The target is a DsrE/DsrF-like family protein from bacteria: MKVAYVISSDNSRTILRDMIVPQMEAEGHGADVLGMFFVFDNTYLLLKDTDLGERLQKLHDKTGMIILACDQCVFEREIQDKIIPGASIGCFPVLYGCLENAELDQVITL
The binder is a nanobody, and its starting sequence is: QVQLVESGGGLVQTGGSLRLSCAASGRTDDLYAMGWFRQAPGKEREFVSSIYVKAGRAFYANSVKGRFTISRDNAKNTVYLQMNSLKAEDTAVYYCAATEEPIVLYFSPEEYDYWGQGTQVTVSS

Backbone model:
Amino acid sequence: MKVAYVISSDNSRTILRDMIVPQMEAEGHGADVLGMFFVFDNTYLLLKDTDLGERLQKLHDKTGMIILACDQCVFEREIQDKIIPGASIGCFPVLYGCLENAELDQVITL
Amino acid sequence: QVQLVESGGGLVQTGGSLRLSCAASGRTDDLYAMGWFRQAPGKEREFVSSIYVKAGRAFYANSVKGRFTISRDNAKNTVYLQMNSLKAEDTAVYYCAATEEPIVLYFSPEEYDYWGQGTQVTVSS
Repeated sequence: MKVAYVISSDNSRTILRDMIVPQMEAEGHGADVLGMFFVFDNTYLLLKDTDLGERLQKLHDKTGMIILACDQCVFEREIQDKIIPGASIGCFPVLYGCLENAELDQVITL
Repeated sequence: QVQLVESGGGLVQTGGSLRLSCAASGRTDDLYAMGWFRQAPGKEREFVSSIYVKAGRAFYANSVKGRFTISRDNAKNTVYLQMNSLKAEDTAVYYCAATEEPIVLYFSPEEYDYWGQGTQVTVSS
């Protein structure tokens, strides 16, 4: 099953940190994660030199998972120069373009 | 600068196979993605396949999924396109493309900075 995640709520940080990311690192998540789209304060999860940010970078390097941060959210928080290099900054139309050319089964909003 | 050299094009019968190669040279250490586009006469250049060079994650146009496979040589900056079960509709000039920039729109020609000269693939009935 091929999935994409929209990371949008406070609870999504705990789910990502404690469940999805560890499962992906252990190759036990059970889904092919095409990408993750981070909005609002969840864009802080992509900061360099943080445990979760660096783990997401490694997953991007290993699997080619698309990591996309909402451009408006990043610029408003002034972190565009502080996010991991494996994350791209973009908007919903960019997300839609990437998903249109993939065999995506589900988008899951967390 | 990066230079791209394509090879492997030719004439093949419907149902046949071809393997295209694209060798990158120059300042290749920072290549992020490489891919293949094609252009048939009277049509716009269209996305065929791309690969994130380091991670190896590949993307395919719907028209080629299951028939074409993109791959990379880990020791070289060379990508291959194995084209199986070729159809008349696959007849086109195939172009290799590459970029050093992190990209999300891997299917868009505008995202690629470097292009090869093209190699003709002709599929005859």
Computed structures and scores, not measured affinities, decide every outcome described here.

Problem: In what direction, if any, would changing Tyr52 to Asn, Pro102 to Arg and Tyr106 to Val move binding to the target?

Solution: Downward, by prediction, so the parent sequence stays as it was. In the parent, Tyr52 in CDR2 packs on the target's Gly64. In CDR3, Tyr106 packs on the target's Cys98 and Asn101 and hydrogen-bonds to the backbone of Cys98, while Pro102 only grazes Pro85. The edited design has no pose reliable enough to show new contacts. One plausible factor is size: Val106 offers much less surface than Tyr to cover Cys98 and Asn101.

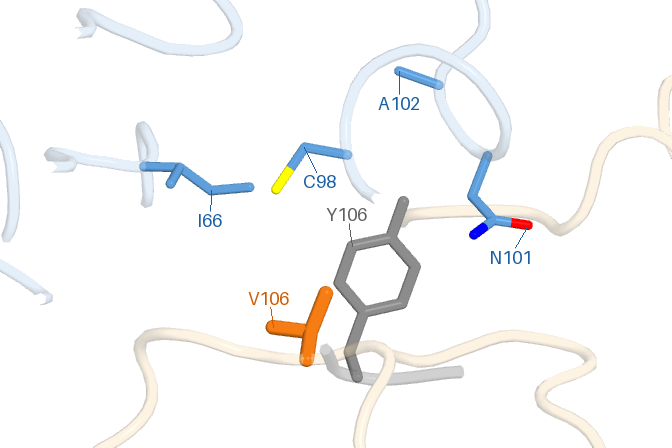
Tyr106 to Val, with the old side chain in gray, the new one in orange and the target's Ile66, Cys98, Asn101 and Ala102 in blue. Throughout, dashed lines are the polar contacts of just the one model drawn; some don't hold up in repeat predictions, and the text doesn't count them.

Problem: What is the expected binding outcome of changing Ala55 to Ile and Arg57 to Asn, both in CDR2?

Solution: Probably diminished binding. The parent's Ala55 packs on the target's Thr63. Its Arg57 does more, forming a salt bridge with Asp32, hydrogen bonds to the backbone of Thr63 and Gly64, and packing against Gly64. How the new residues would sit is not reliably predicted. Asn is neutral, so losing the charge pairing with Asp32 probably hurts, though the share owed to Ile55 is unknown.

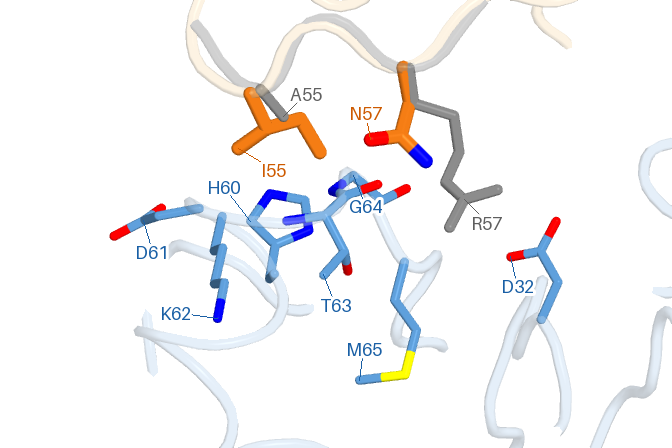
Arg57 to Asn and Ala55 to Ile, laid onto the parent pose, near the target's Asp32, Thr63 and Gly64.

Problem: Does the variant with Tyr32 to Lys and Phe59 to Leu weaken or strengthen the association of the binder with the target?

Solution: It weakens it, according to the prediction. Tyr32, in CDR1, hydrogen-bonds to the target's His60 in the parent sequence, and Phe59, in CDR2, packs on Ile66. The model gives no dependable picture of what replaces those contacts. Leu is still hydrophobic but smaller than Phe and not aromatic, so it may cover Ile66 less well. The two edits arrive together, and neither can be blamed alone.

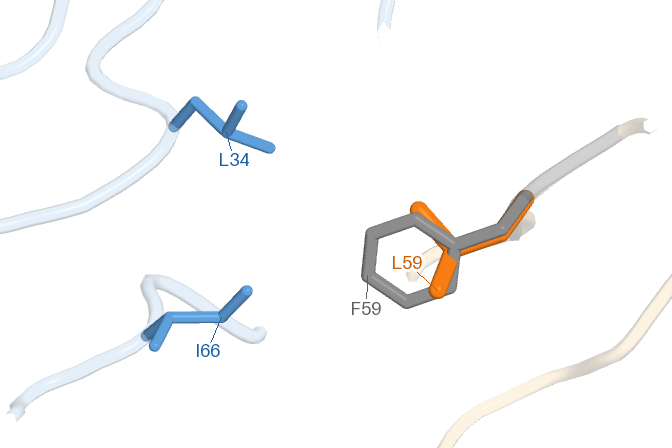
Phe59 to Leu, laid onto the parent pose, beside the target's Leu34 and Ile66.

Problem: Tell me whether Ala55 to Gly plus Leu105 to Arg leaves the binder binding the target better or worse than the parent sequence.

Solution: Worse, the model expects. Ala55 packs on the target's Thr63, and Gly has no side chain to do the same. Leu105, in CDR3, makes only slight contact with the target's Val94 and Cys98. The new contacts cannot be read with confidence, but a charged Arg is probably a poor match for that largely nonpolar spot.

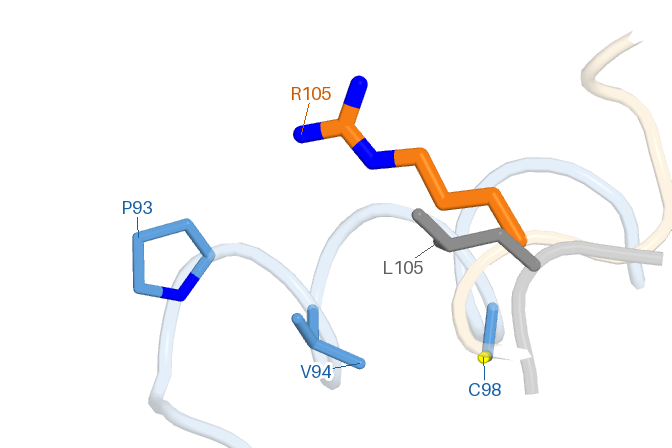
Leu105 to Arg, laid onto the parent pose, near the target's Pro93, Val94 and Cys98.

Problem: State whether Leu31 to Ala, Tyr52 to His and Ala55 to Ser, taken together, are favourable or unfavourable for binding.

Solution: Favourable, by prediction, and all three edits carry forward into a new parent sequence. Residue 31, in CDR1, has no steady target contact before or after. His52 packs on the target's His60 as well as Gly64, where Tyr52 reached only Gly64. Ser55 keeps the packing on Thr63 and adds a hydrogen bond to the backbone of Gly64, probably because its hydroxyl supplies a polar group that Ala lacks.

Elsewhere, Tyr32 now also packs on His60, and Lys54 gains packing and a salt bridge with Asp61. There are costs: Arg57 loses its hydrogen bond to the Gly64 backbone, and Tyr106 loses its contacts with Cys98 and Asn101. The gain belongs to the set, not to any one edit.

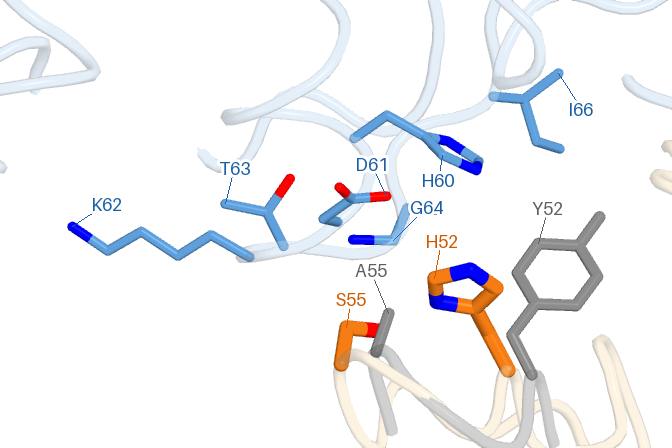
Ala55 to Ser and Tyr52 to His, near the target's His60, Asp61, Thr63 and Gly64.

Problem: In what direction would His52 to Ser and Ser55 to Glu, both in CDR2, shift binding to the target?

Solution: Downward, and by a large predicted margin. The parent's His52 packs on the target's His60 and Gly64, and its Ser55 packs on Thr63 and hydrogen-bonds to the Gly64 backbone. No trustworthy contacts are available for the replacements. Glu55 brings a negative charge to a region where the target already presents Asp61, so repulsion is a reasonable suspicion.

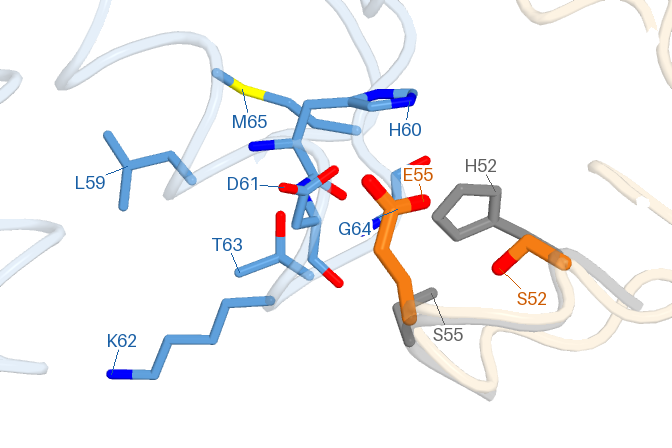
Ser55 to Glu and His52 to Ser, laid onto the parent pose, near the target's His60, Asp61, Thr63 and Gly64.

Problem: What binding outcome is expected from Lys54 to Arg, Pro102 to Glu and Ile103 to Thr?

Solution: Probably diminished binding. Lys54, in CDR2, packs on the target's Asp61 and forms a salt bridge with it. In CDR3, Pro102 lightly touches Pro85 and Ser88, and Ile103 lightly touches Ser88. The edited interface is not confidently resolved. Arg keeps the positive charge of Lys, so charge at position 54 does not obviously account for the drop, and the contacts do not say which edit does.

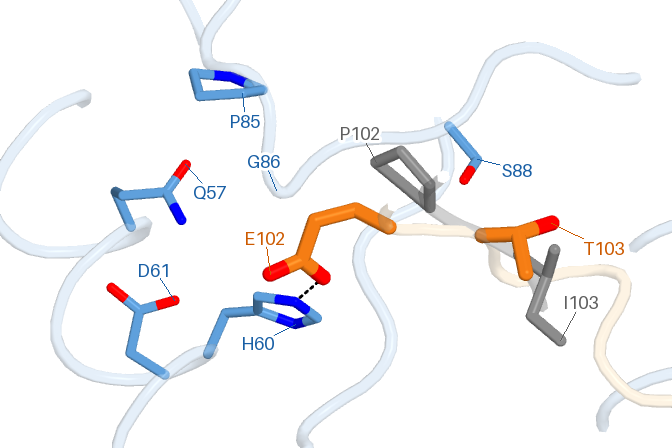
Pro102 to Glu and Ile103 to Thr, near the target's Pro85, Gly86 and Ser88.

Problem: Does changing Tyr32 to Leu and Leu105 to Trp weaken or strengthen the binder's association with the target?

Solution: The prediction is that it weakens it. In the parent sequence, Tyr32 packs on and hydrogen-bonds to the target's His60, while Leu105 now packs on Val94, Gly97 and Cys98. The variant's own contacts remain uncertain. Leu32 cannot form a side-chain hydrogen bond, which may be part of the loss. Trp105 is also much bulkier than Leu, and the two effects cannot be separated.

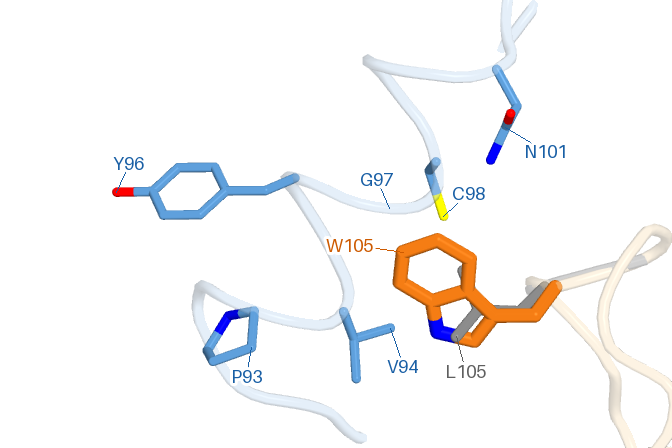
Leu105 to Trp, laid onto the parent pose, near the target's Val94, Gly97, Cys98 and Asn101.

Problem: Would His52 to Tyr, Val104 to Ile and Leu105 to Gly leave the binder better or worse at binding the target than the parent sequence?

Solution: Much worse, in the model's estimate. The first edit restores the starting residue at position 52, giving up a His that packs on the target's His60 and Gly64. In CDR3, Val104 packs on Ile66, Ser88 and Cys98, and Leu105 on Val94, Gly97 and Cys98. No firm replacement contacts emerge. Gly105 has no side chain to fill Leu's place, a likely contributor within this group of three.

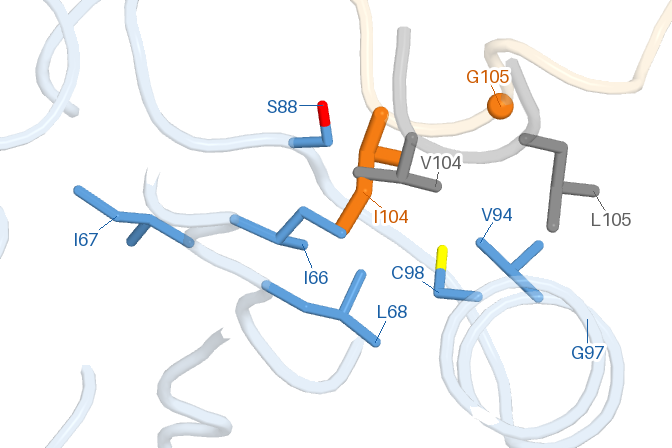
Val104 to Ile and Leu105 to Gly, near the target's Ile66, Ser88, Val94, Gly97 and Cys98.

Problem: Is the pair Ser55 to Val and Pro102 to Leu favourable or unfavourable for binding?

Solution: Strongly unfavourable, by prediction. Ser55 packs on the target's Thr63 and hydrogen-bonds to the backbone of Gly64, whereas Pro102 has only light contact with Pro85 and Ser88. The new arrangement is too uncertain to interpret directly. Val's side chain cannot hydrogen-bond, so the link to Gly64 is probably lost, though Leu102 may also matter.

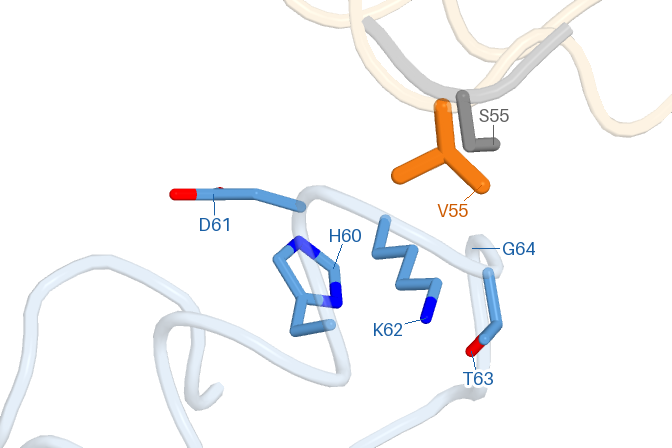
Ser55 to Val, laid onto the parent pose, near the target's Asp61, Thr63 and Gly64.

Problem: In what direction, if any, would Ser55 to Gly, Pro102 to Thr and Ile103 to Val move binding?

Solution: Sharply downward, the model predicts. Ser55 again starts with its packing on the target's Thr63 and its hydrogen bond to the Gly64 backbone. Pro102 and Ile103 start with only light touches, Pro102 on Pro85 and Ser88 and Ile103 on Ser88. The contacts after editing are unclear. Gly55 has no side chain to supply either of Ser's interactions, which probably contributes.

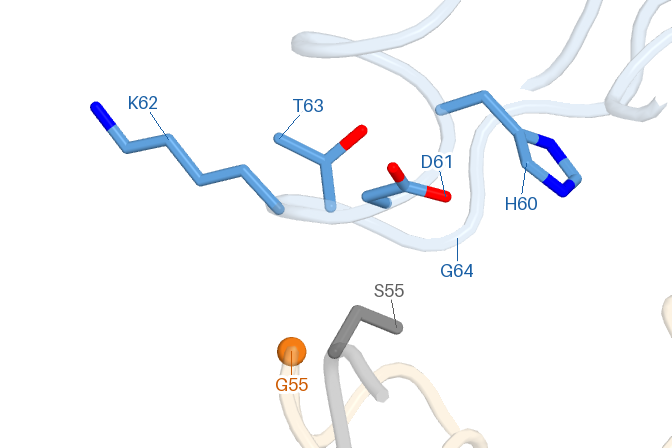
Ser55 to Gly, near the target's Asp61, Thr63 and Gly64.

Problem: What is the expected binding outcome of Arg57 to Pro in CDR2 with Phe107 to Leu in CDR3?

Solution: Probably much diminished binding. The parent's Arg57 forms a salt bridge with the target's Asp32, hydrogen-bonds to the Thr63 backbone, and packs on Leu34 and Gly64. Phe107 only brushes Asn101. The model does not settle the variant's contacts. Pro carries no charge and cannot pair with Asp32, so the Arg57 edit is a likely, though unisolated, source of trouble.

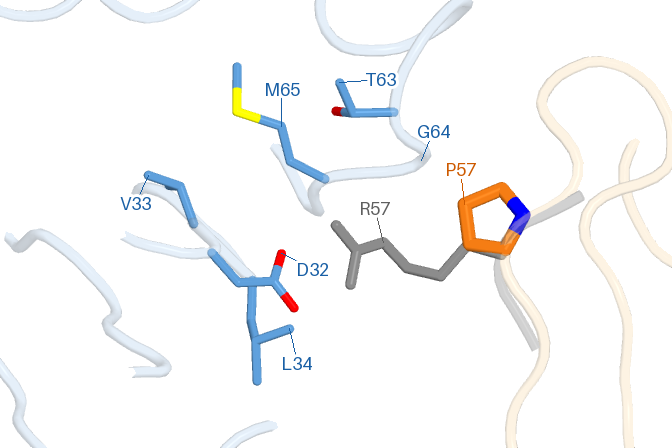
Arg57 to Pro, laid onto the parent pose, near the target's Asp32, Leu34, Thr63 and Gly64.

Problem: Does the variant with Thr99 to Val and Tyr106 to Trp, both in CDR3, weaken or strengthen the association with the target?

Solution: It strengthens it greatly, by prediction, and both edits enter the parent sequence. Residue 99 has no steady target contact before or after. Tyr106 had slipped to a light touch on the target's Ile66, while Trp106 packs on Ile66, Cys98, Asn101 and Ala102. Trp's large aromatic surface probably suits this patch.

Nearby, Phe59 gains packing on Leu34, and Pro102 packs on Gly86 and makes a hydrogen bond from its own backbone to Ser88. Trp106 is the likelier contributor, but the pair was not split.

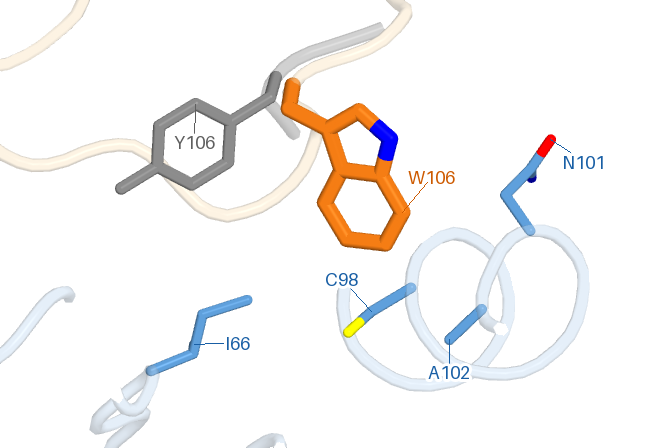
Tyr106 to Trp, near the target's Ile66, Cys98, Asn101 and Ala102.

Problem: Tell me whether Arg57 to Lys and Pro102 to Gln leave the binder better or worse than the parent sequence at binding the target.

Solution: Far worse, according to the prediction. Arg57 holds a salt bridge with the target's Asp32, hydrogen bonds to the backbone of Val33 and Thr63, and packing on Gly64. Pro102 packs on Gly86 and hydrogen-bonds through its backbone to Ser88. The replacements have no reliable pose. Lys keeps the positive charge but has fewer hydrogen-bonding groups than Arg, so charge alone may not be enough here.

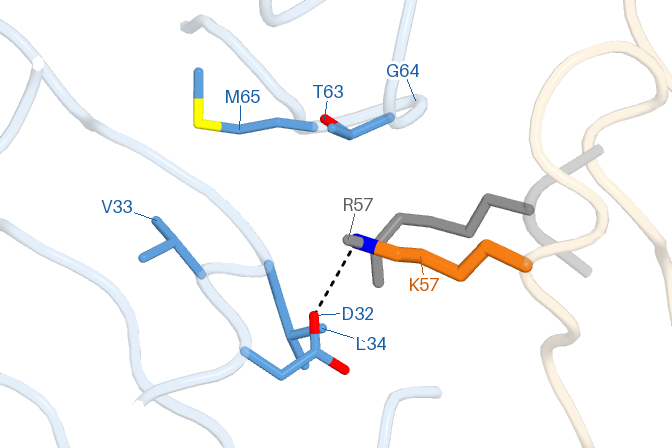
Arg57 to Lys, near the target's Asp32, Val33, Thr63 and Gly64.

Problem: State whether Leu105 to Asn and Trp106 to Leu, neighbours in CDR3, are favourable or unfavourable for binding.

Solution: Highly unfavourable, in the model's view. Leu105 packs on the target's Val94, Gly97 and Cys98, and Trp106 on Ile66, Cys98, Asn101 and Ala102. What the new side chains would touch is not clear. Asn is polar where Leu was hydrophobic, and Leu106 lacks Trp's broad aromatic surface, so both probably weaken the packing.

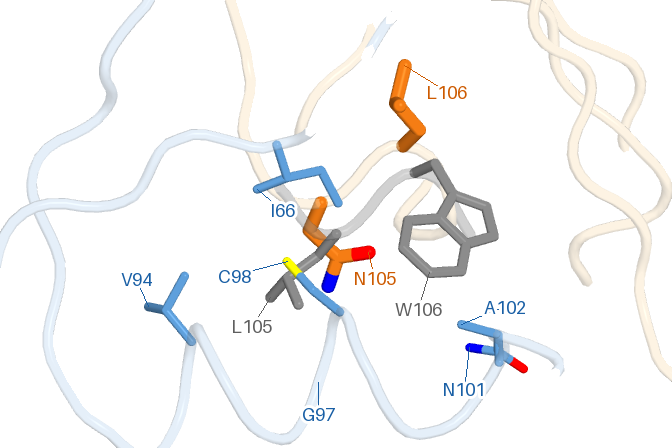
Leu105 to Asn and Trp106 to Leu, near the target's Ile66, Val94, Gly97, Cys98 and Asn101.

Problem: In what direction, if any, would Glu100 to Thr and Glu101 to Lys, both in CDR3, move binding to the target?

Solution: Upward, by prediction, and both edits are kept. Neither residue has a steady target contact before or after, so the contacts do not explain the gain. The edits remove two negative charges and add a positive one, but how that would help is left open.

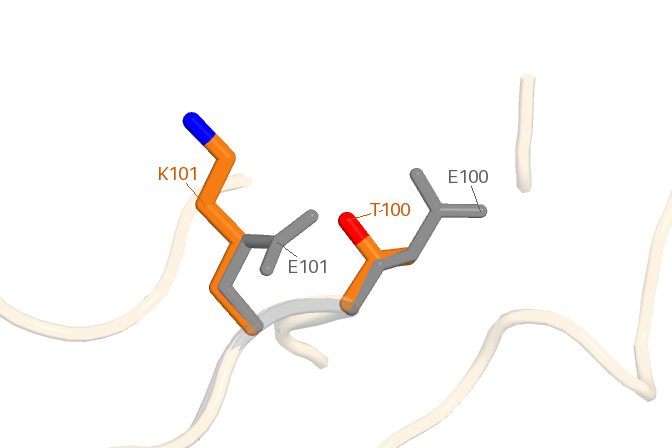
Glu100 to Thr and Glu101 to Lys, with no target residue close enough to be drawn.

This last design is the best overall, predicted to bind far better than the start: QVQLVESGGGLVQTGGSLRLSCAASGRTDDAYAMGWFRQAPGKEREFVSSIHVKSGRAFYANSVKGRFTISRDNAKNTVYLQMNSLKAEDTAVYYCAAVTKPIVLWFSPEEYDYWGQGTQVTVSS

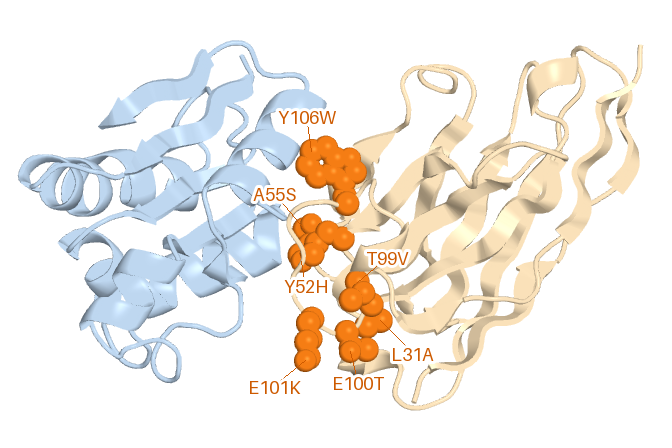
The whole final complex, with the target in pale blue, the binder in pale orange and the side chains that differ from the start as orange spheres.

What does this target want from a binder? The predictions favor a polar, positively charged CDR2 beside a hydrophobic CDR3. In CDR2, Arg57 pairs with the target's Asp32, and designs replacing it with Asn, Pro or Lys all fall. Lys54 pairs with Asp61. Position 55 favors small, polar Ser, which reaches Thr63 and Gly64; designs with Ile, Gly, Val or Glu there do worse. His52 looks better than Tyr, Asn or Ser, and Phe59 gives useful packing on Leu34. In CDR1, Tyr32 serves His60, and designs with Lys or Leu there lose ground.

In CDR3, keep Leu105 against Val94, Gly97 and Cys98, since Arg, Trp, Gly and Asn all appear in weaker designs. Give position 106 a large aromatic: Trp is favored over Tyr, and designs with Val or Leu fare poorly. Val104 and Pro102 are best left alone. Avoid negative charge near Asp61, and polar or missing side chains at 105. Since every design changed several residues at once, these are well-supported leanings, not isolated effects.